# Reshaping a minibinder's interface with Peptidase S24-like

The target was Peptidase S24-like from *Salipiger pallidus*.

Target sequence: MSVEEVTSSTPAGLSRLRPTFPLMGRIRNGGSVEWLSNHEKLQAPGVLCPPGLALDKLEALEVADTSCEPVFSKGDILLYDKSTSSGAPAEMFGHRCVVKDEKGAISIRQIKPTETAGRVNLIALTPNALHELDKAVEWTSRIRLHWPAELVRIKTRTGVQAVKSDEANQEPSPKSDSA

Starting minibinder: MIEEEFEEYIEEIEKASDKLLFIAIQNAEILIEYYEEEGDKKMAREWKRVYRRLLKKYLERLQ

Structure prediction before any mutation:
Amino acid sequence: MSVEEVTSSTPAGLSRLRPTFPLMGRIRNGGSVEWLSNHEKLQAPGVLCPPGLALDKLEALEVADTSCEPVFSKGDILLYDKSTSSGAPAEMFGHRCVVKDEKGAISIRQIKPTETAGRVNLIALTPNALHELDKAVEWTSRIRLHWPAELVRIKTRTGVQAVKSDEANQEPSPKSDSA
Amino acid sequence: MIEEEFEEYIEEIEKASDKLLFIAIQNAEILIEYYEEEGDKKMAREWKRVYRRLLKKYLERLQ
Repeated sequence: MSVEEVTSSTPAGLSRLRPTFPLMGRIRNGGSVEWLSNHEKLQAPGVLCPPGLALDKLEALEVADTSCEPVFSKGDILLYDKSTSSGAPAEMFGHRCVVKDEKGAISIRQIKPTETAGRVNLIALTPNALHELDKAVEWTSRIRLHWPAELVRIKTRTGVQAVKSDEANQEPSPKSDSA
Repeated sequence: MIEEEFEEYIEEIEKASDKLLFIAIQNAEILIEYYEEEGDKKMAREWKRVYRRLLKKYLERLQ
């Protein structure tokens, strides 16, 4: 048994690594979701959230512009269920979801029932989006959490950094060159 | 230690705007329910602590 402080030069006391949510896509234009390409996913930073979050069931979307203000700010993270439900089953009614419609468009919506079997109303979550009524959907997934940008941290090769809105005209793009 | 990570998180939130504090309280409540359903009593207890601390802070701001 040694009293030497041989580990003082190594941050071994914090060896427990927090897992990251995979960043899957970005939200623009009031609620439209654009998935990252396979190439972008390989290069995307992991999204660190506050401690204790279970990451094996959730995925992340980043709000990438200001079009969702005041409901969501640029840089905010929405966490949604990795698994999807076919269509929009009744348990989705009233909830905010990631939705793929029959034409393949993906958006964030509140789901409301309609009188027509197999169809739902896709209610805008933000003031800059329009409601879409009486729509068939391919799948839905519940949005579980909203993390404000001020609390979001990302994992890069150089360490953990807070996610901030860049004031430069560069969006979070494949060419990440922000000072 | 995970307790230190939670404390750092709480301290950061306690300095934040009312909007952020309110959202963080809602998220803590969601996470309590999530971990209770998962059977993770330790994480549920930690998020209950977060919830209580942030709610107390929020109520203090209303005075």

All structures and effects on binding described here were computed, and none has been checked by experiment.

## The target's strand and proline-rich loop

The first variant changed the binder's F to L at position 6 and I to N at position 30. It ranked higher than the starting design and became the template, the design on which further mutations were made. On helix 2, I30 had rested against target L145, whereas N30 hydrogen-bonded to the backbone of target R144, and binder E33 gained a salt bridge to target R142. On helix 1, L6 only grazed target P51, where F6 had packed. An amide suits an exposed strand backbone, so N30 was the likelier contributor, though it was not tested alone.

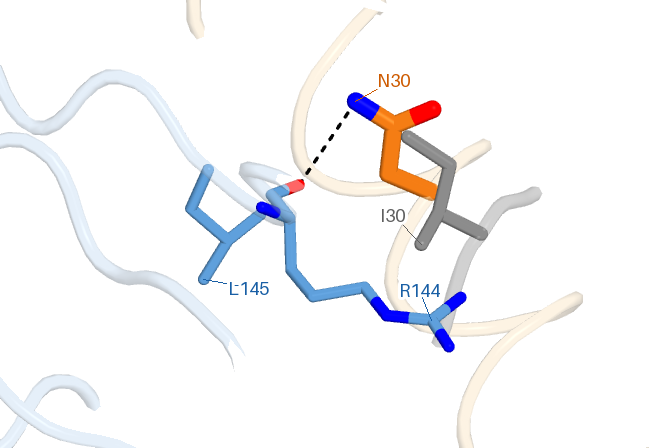
I to N at position 30 beside target R144 and L145, with the old side chain gray, the new one orange and target residues blue. The close-ups each come from a single predicted structure, whose polar contacts are dashed; some don't hold up in repeat predictions, and the text doesn't count them.

Changing E to I at position 12 and W to Y at position 47 was predicted to be harmless but no improvement, so the template stayed. Binder residue 12 lay against target I154 either way. On helix 3, Y47 replaced tryptophan's faint contacts with a hydrogen bond to the backbone of target P51, without net benefit in this pairing.

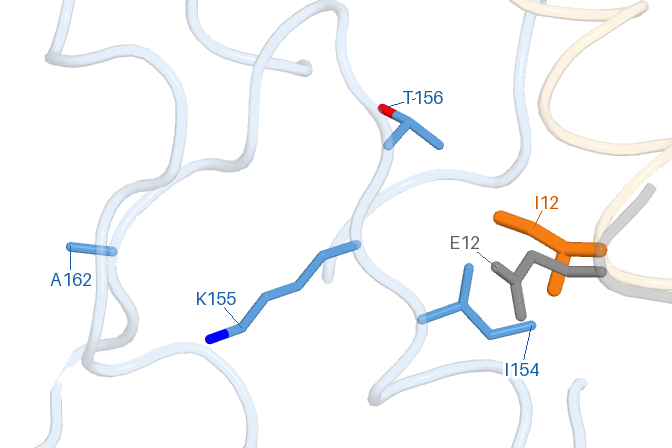
E to I at position 12, with target I154, K155, T156 and A162.

A variant with K to M at position 19, L to Y at position 31 and Y to E at position 34 ranked far lower and was dropped. In the template, binder L31 had nestled against target L53 and L145, and binder Y34 against target R144, while K19 made little contact. The mutated binder could not be placed reliably. Disturbing that packing may have been costly, but there were no dependable new contacts to confirm it.

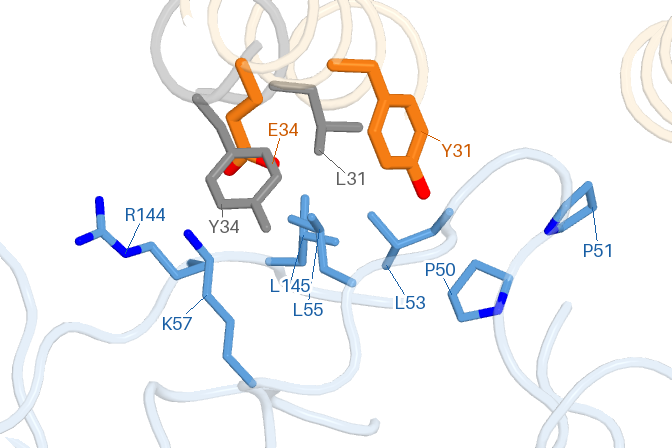
L to Y at position 31 and Y to E at position 34, near target L53, R144 and L145.

Together, N to D at position 27 and M to Q at position 43 were predicted to be harmful and were not kept. D27 preserved the hydrogen bond to the backbone of target H146 but lost contact with target W147. Binder residue 43 only brushed target G52 in both forms. A charge beside the strand's hydrophobic side chains was plausibly less welcome than a neutral amide.

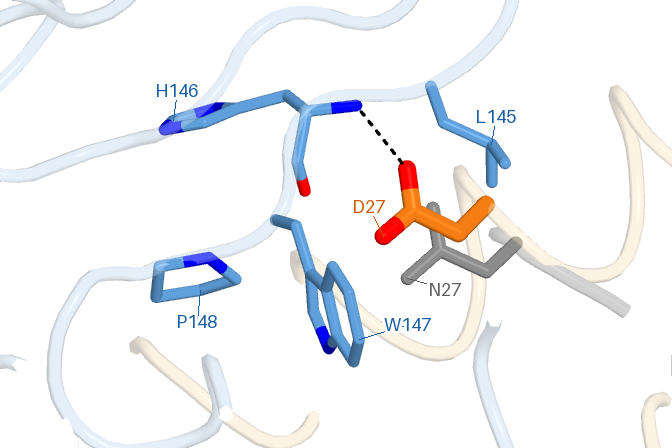
N to D at position 27, with target L145, H146, W147 and P148.

## Around target P148 and its neighboring helix

Mutating E to L at position 5 and I to G at position 23 gave a lower rank, leaving the template unchanged. Binder residue 5 lost its packing against target P51, and G23 gave up isoleucine's contacts with target H146 and P148. The binder shifted, bringing its E8 against target L14. Lost packing and glycine's tendency to loosen helices could both have contributed.

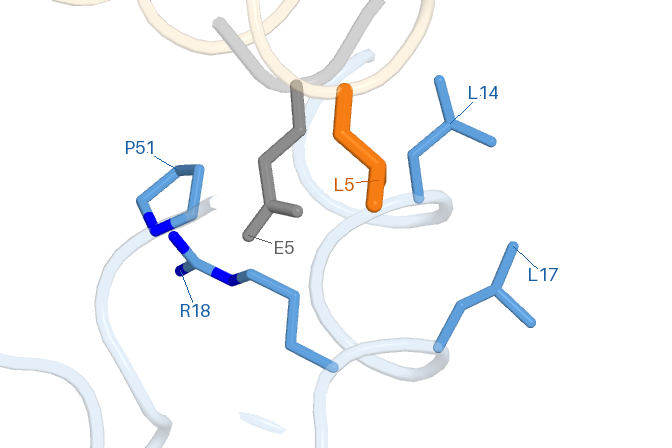
E to L at position 5, with target L14, L17, R18 and P51.

The next variant, A to L at position 16 with A to M at position 24, ranked higher and became the template. Neither alanine had made a lasting contact. Now L16, in the binder's loop, reached target L151, and M24 on helix 2 met target P148 and L151. Binder Y9 also traded packing against target W147 for a hydrogen bond. The longer side chains probably helped by covering a nonpolar patch that alanine could not reach.

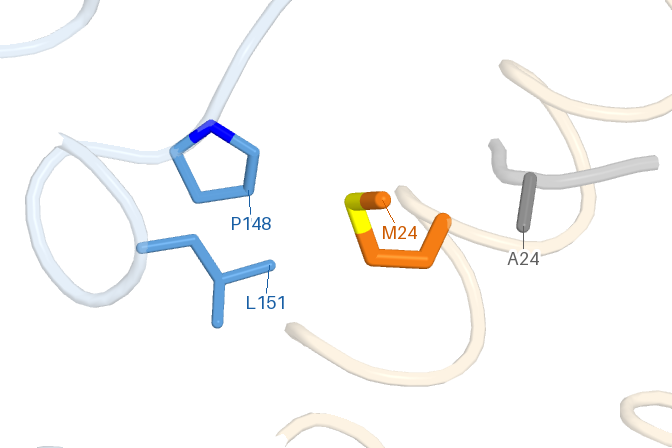
A to M at position 24, with target P148 and L151.

Combining N to L at position 27 with Y to R at position 34 was predicted to be very harmful, and the variant was discarded. No trustworthy arrangement of the complex emerged, so any explanation is tentative. Leucine could not supply asparagine's side-chain hydrogen bond to the backbone of target H146, and arginine would have put a positive charge near target R144.

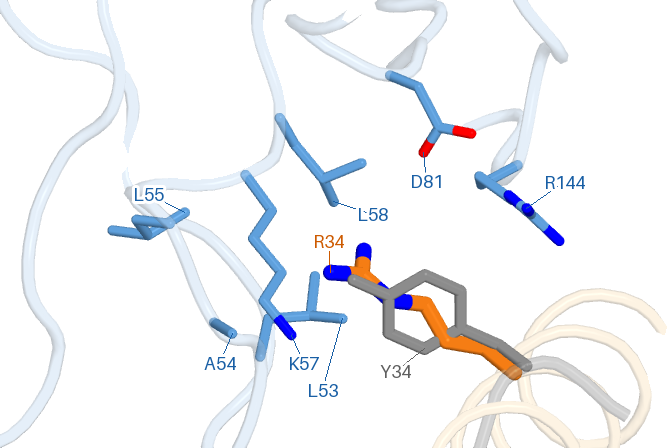
Y to R at position 34, near target L53, K57, D81 and R144.

With E to D at position 8 and L to Y at position 20, the design ranked lower and was set aside. Binder residue 8 had no stable contact in either form, and Y20 touched target P148 and E150 as leucine had. Binder Y9, M24 and N27 even gained packing against target W147, so the contacts did not explain the decline.

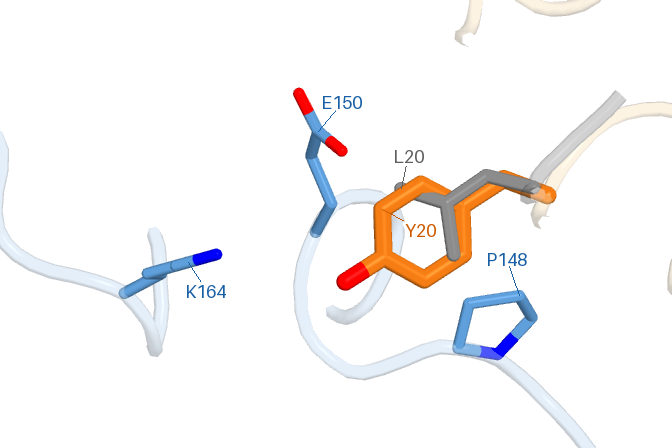
L to Y at position 20, with target P148, E150 and K164.

Changing L to S at position 20 and I to Q at position 23 was predicted to be helpful, and both mutations entered the template. S20 stayed against target P148 and hydrogen-bonded to target E150, which also gained a bond from binder S17. Q23 bonded to both the backbone and side chain of target H146. Matching these polar groups with polar partners apparently outweighed a lost salt bridge between binder E12 and target R153.

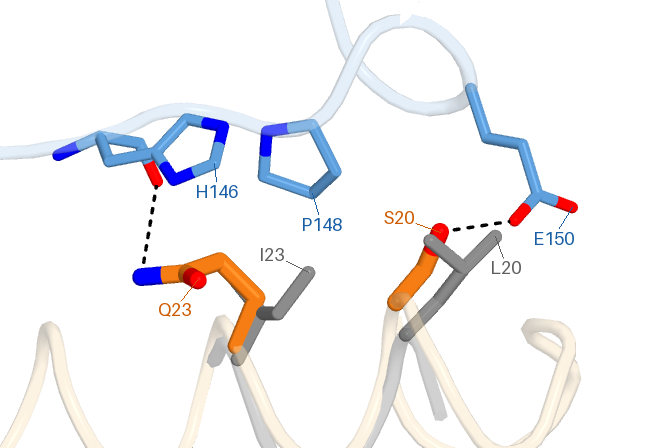
I to Q at position 23 and L to S at position 20, with target H146, P148 and E150.

A variant carrying Q to H at position 23, E to M at position 33 and E to L at position 38 ranked far lower and was not adopted. H23 still touched target H146 but made neither of glutamine's hydrogen bonds. M33 and L38 gave up salt bridges to target R142 and K57, respectively. The combined loss of polar pairings was the likely cause.

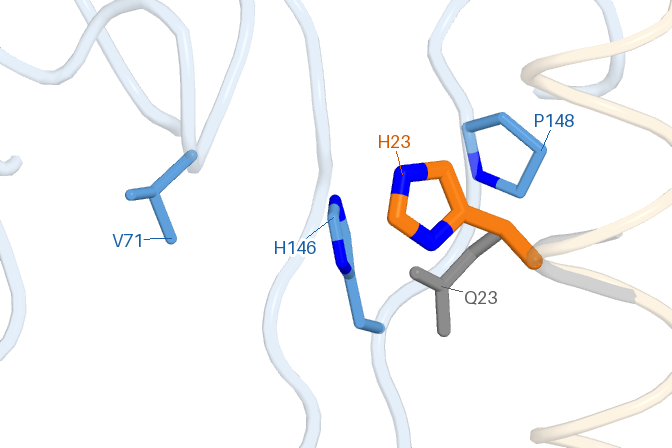
Q to H at position 23, with target V71, H146 and P148.

## The loop around target P51

Mutating E to Y at position 14, Y to F at position 35 and W to Y at position 47 produced a higher rank and a new template. F35 lay against target G52 and L53, where tyrosine had met target L53 and L55. Y47 again bonded to the backbone of target P51, while binder residue 14 made no lasting contact.

Helix 1 also changed its contacts: binder I2 and L6 settled against target P51 and binder E8 paired with target R18, although binder Y9 and I13 lost contacts, as did K19 on helix 2. A better fit around the target loop seems plausible, but Y47 had brought no gain in its earlier pairing and could not take sole credit.

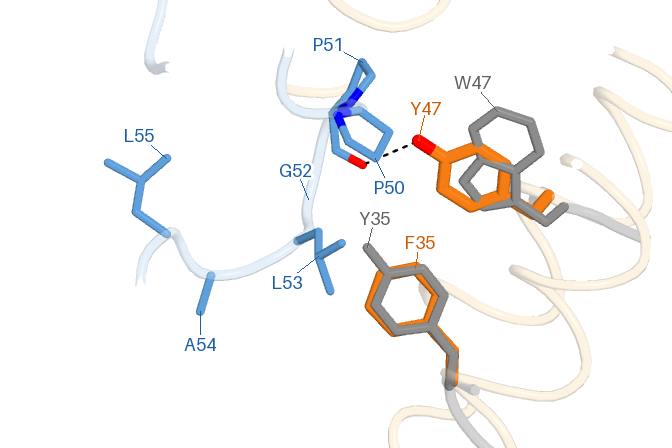
Y to F at position 35 and W to Y at position 47, along target residues P50 to L55.

The rank was essentially unchanged by E to R at position 5, K to G at position 19 and E to Q at position 38, so the template was retained. R5 still leaned on target P51, G19 lost only a marginal contact, and Q38 gave up the salt bridge to target K57. That bridge thus looked dispensable, suggesting that the earlier drop involving L38 owed more to position 23 or 33.

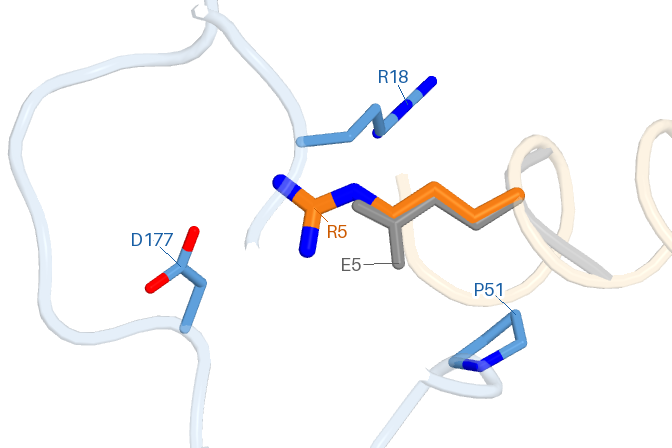
E to R at position 5, with the old binder overlaid on the new pose near target R18, P51 and D177.

## Along the binder's second helix

The pair S to G at position 20 and E to N at position 37 was predicted to be harmful and was left out. G20 lost the hydrogen bond to target E150 and most contact with target P148, while N37 lost salt bridges to target R142 and R144. Either loss, or a less stable helix, could have accounted for the result.

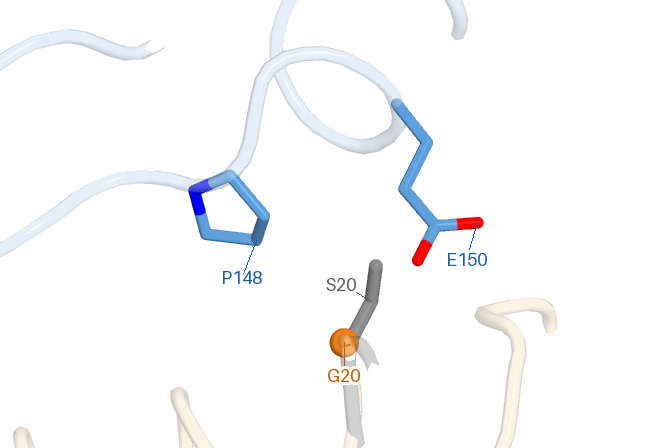
S to G at position 20, with target P148 and E150.

A variant with E to D at position 8, L to F at position 31 and F to V at position 35 ranked far below the template, which stayed in place. The shorter D8 no longer paired with target R16 and R18, F31 lost leucine's contact with target P50, and V35 lost touch with target G52. The binder moved, and its E5, L6 and Y9 left target P50 and P51. Redistributing bulk on helix 2 may have helped unseat helix 1.

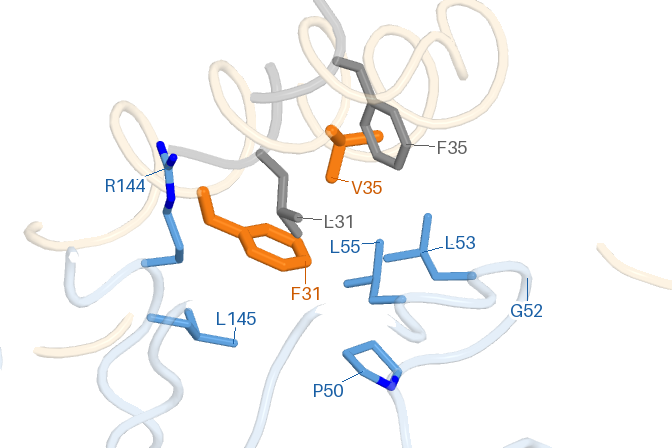
L to F at position 31 and F to V at position 35, near target P50, G52, L53, L55 and L145.

Changing Q to I at position 23, M to A at position 24 and N to S at position 30 was predicted to be very harmful, and none was kept. I23 packed against target H146 without hydrogen bonding, A24 lost contact with target W147, P148 and L151, and S30 lacked the bond to the backbone of target R144. Each mutation removed an interaction acquired in a higher-ranking variant, supporting their collective importance.

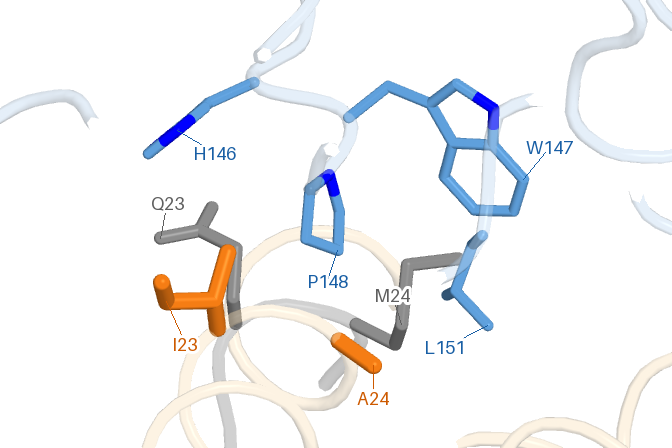
Q to I at position 23 and M to A at position 24, with target H146, W147, P148 and L151.

## The interface as a whole

The best design carried L6, Y14, L16, S20, Q23, M24, N30, F35 and Y47. It ranked far higher than the start, and its interface was modeled with confidence.

Final sequence: MIEEELEEYIEEIYKLSDKSLFQMIQNAENLIEYFEEEGDKKMAREYKRVYRRLLKKYLERLQ

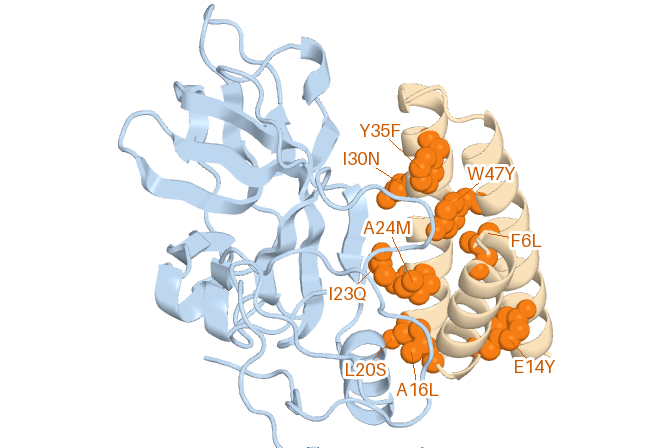
The final complex, with the target pale blue, the binder pale orange and side chains that differ from the start as orange spheres.

The predictions favored a binder whose second helix offered neutral amides at positions 23, 27 and 30 to the target strand at R144 and H146, with a small hydrogen-bonding side chain at position 20 facing target E150. They also favored sizable hydrophobic residues at positions 16 and 24 over target L151, leucine at 31, and aromatic rings at 34 and 35 near target L53. Helix 1 and Y47 engaged target P51, while glutamates at 8 and 37 met target arginines.

Because mutations came in groups, these preferences remain inferences. Positions 19 and 38 appeared able to tolerate some change. The predictions argued against replacing the strand-facing amides, putting glycine at 20 or 23, shrinking 24 or 35, enlarging 31, or placing a charge at 34.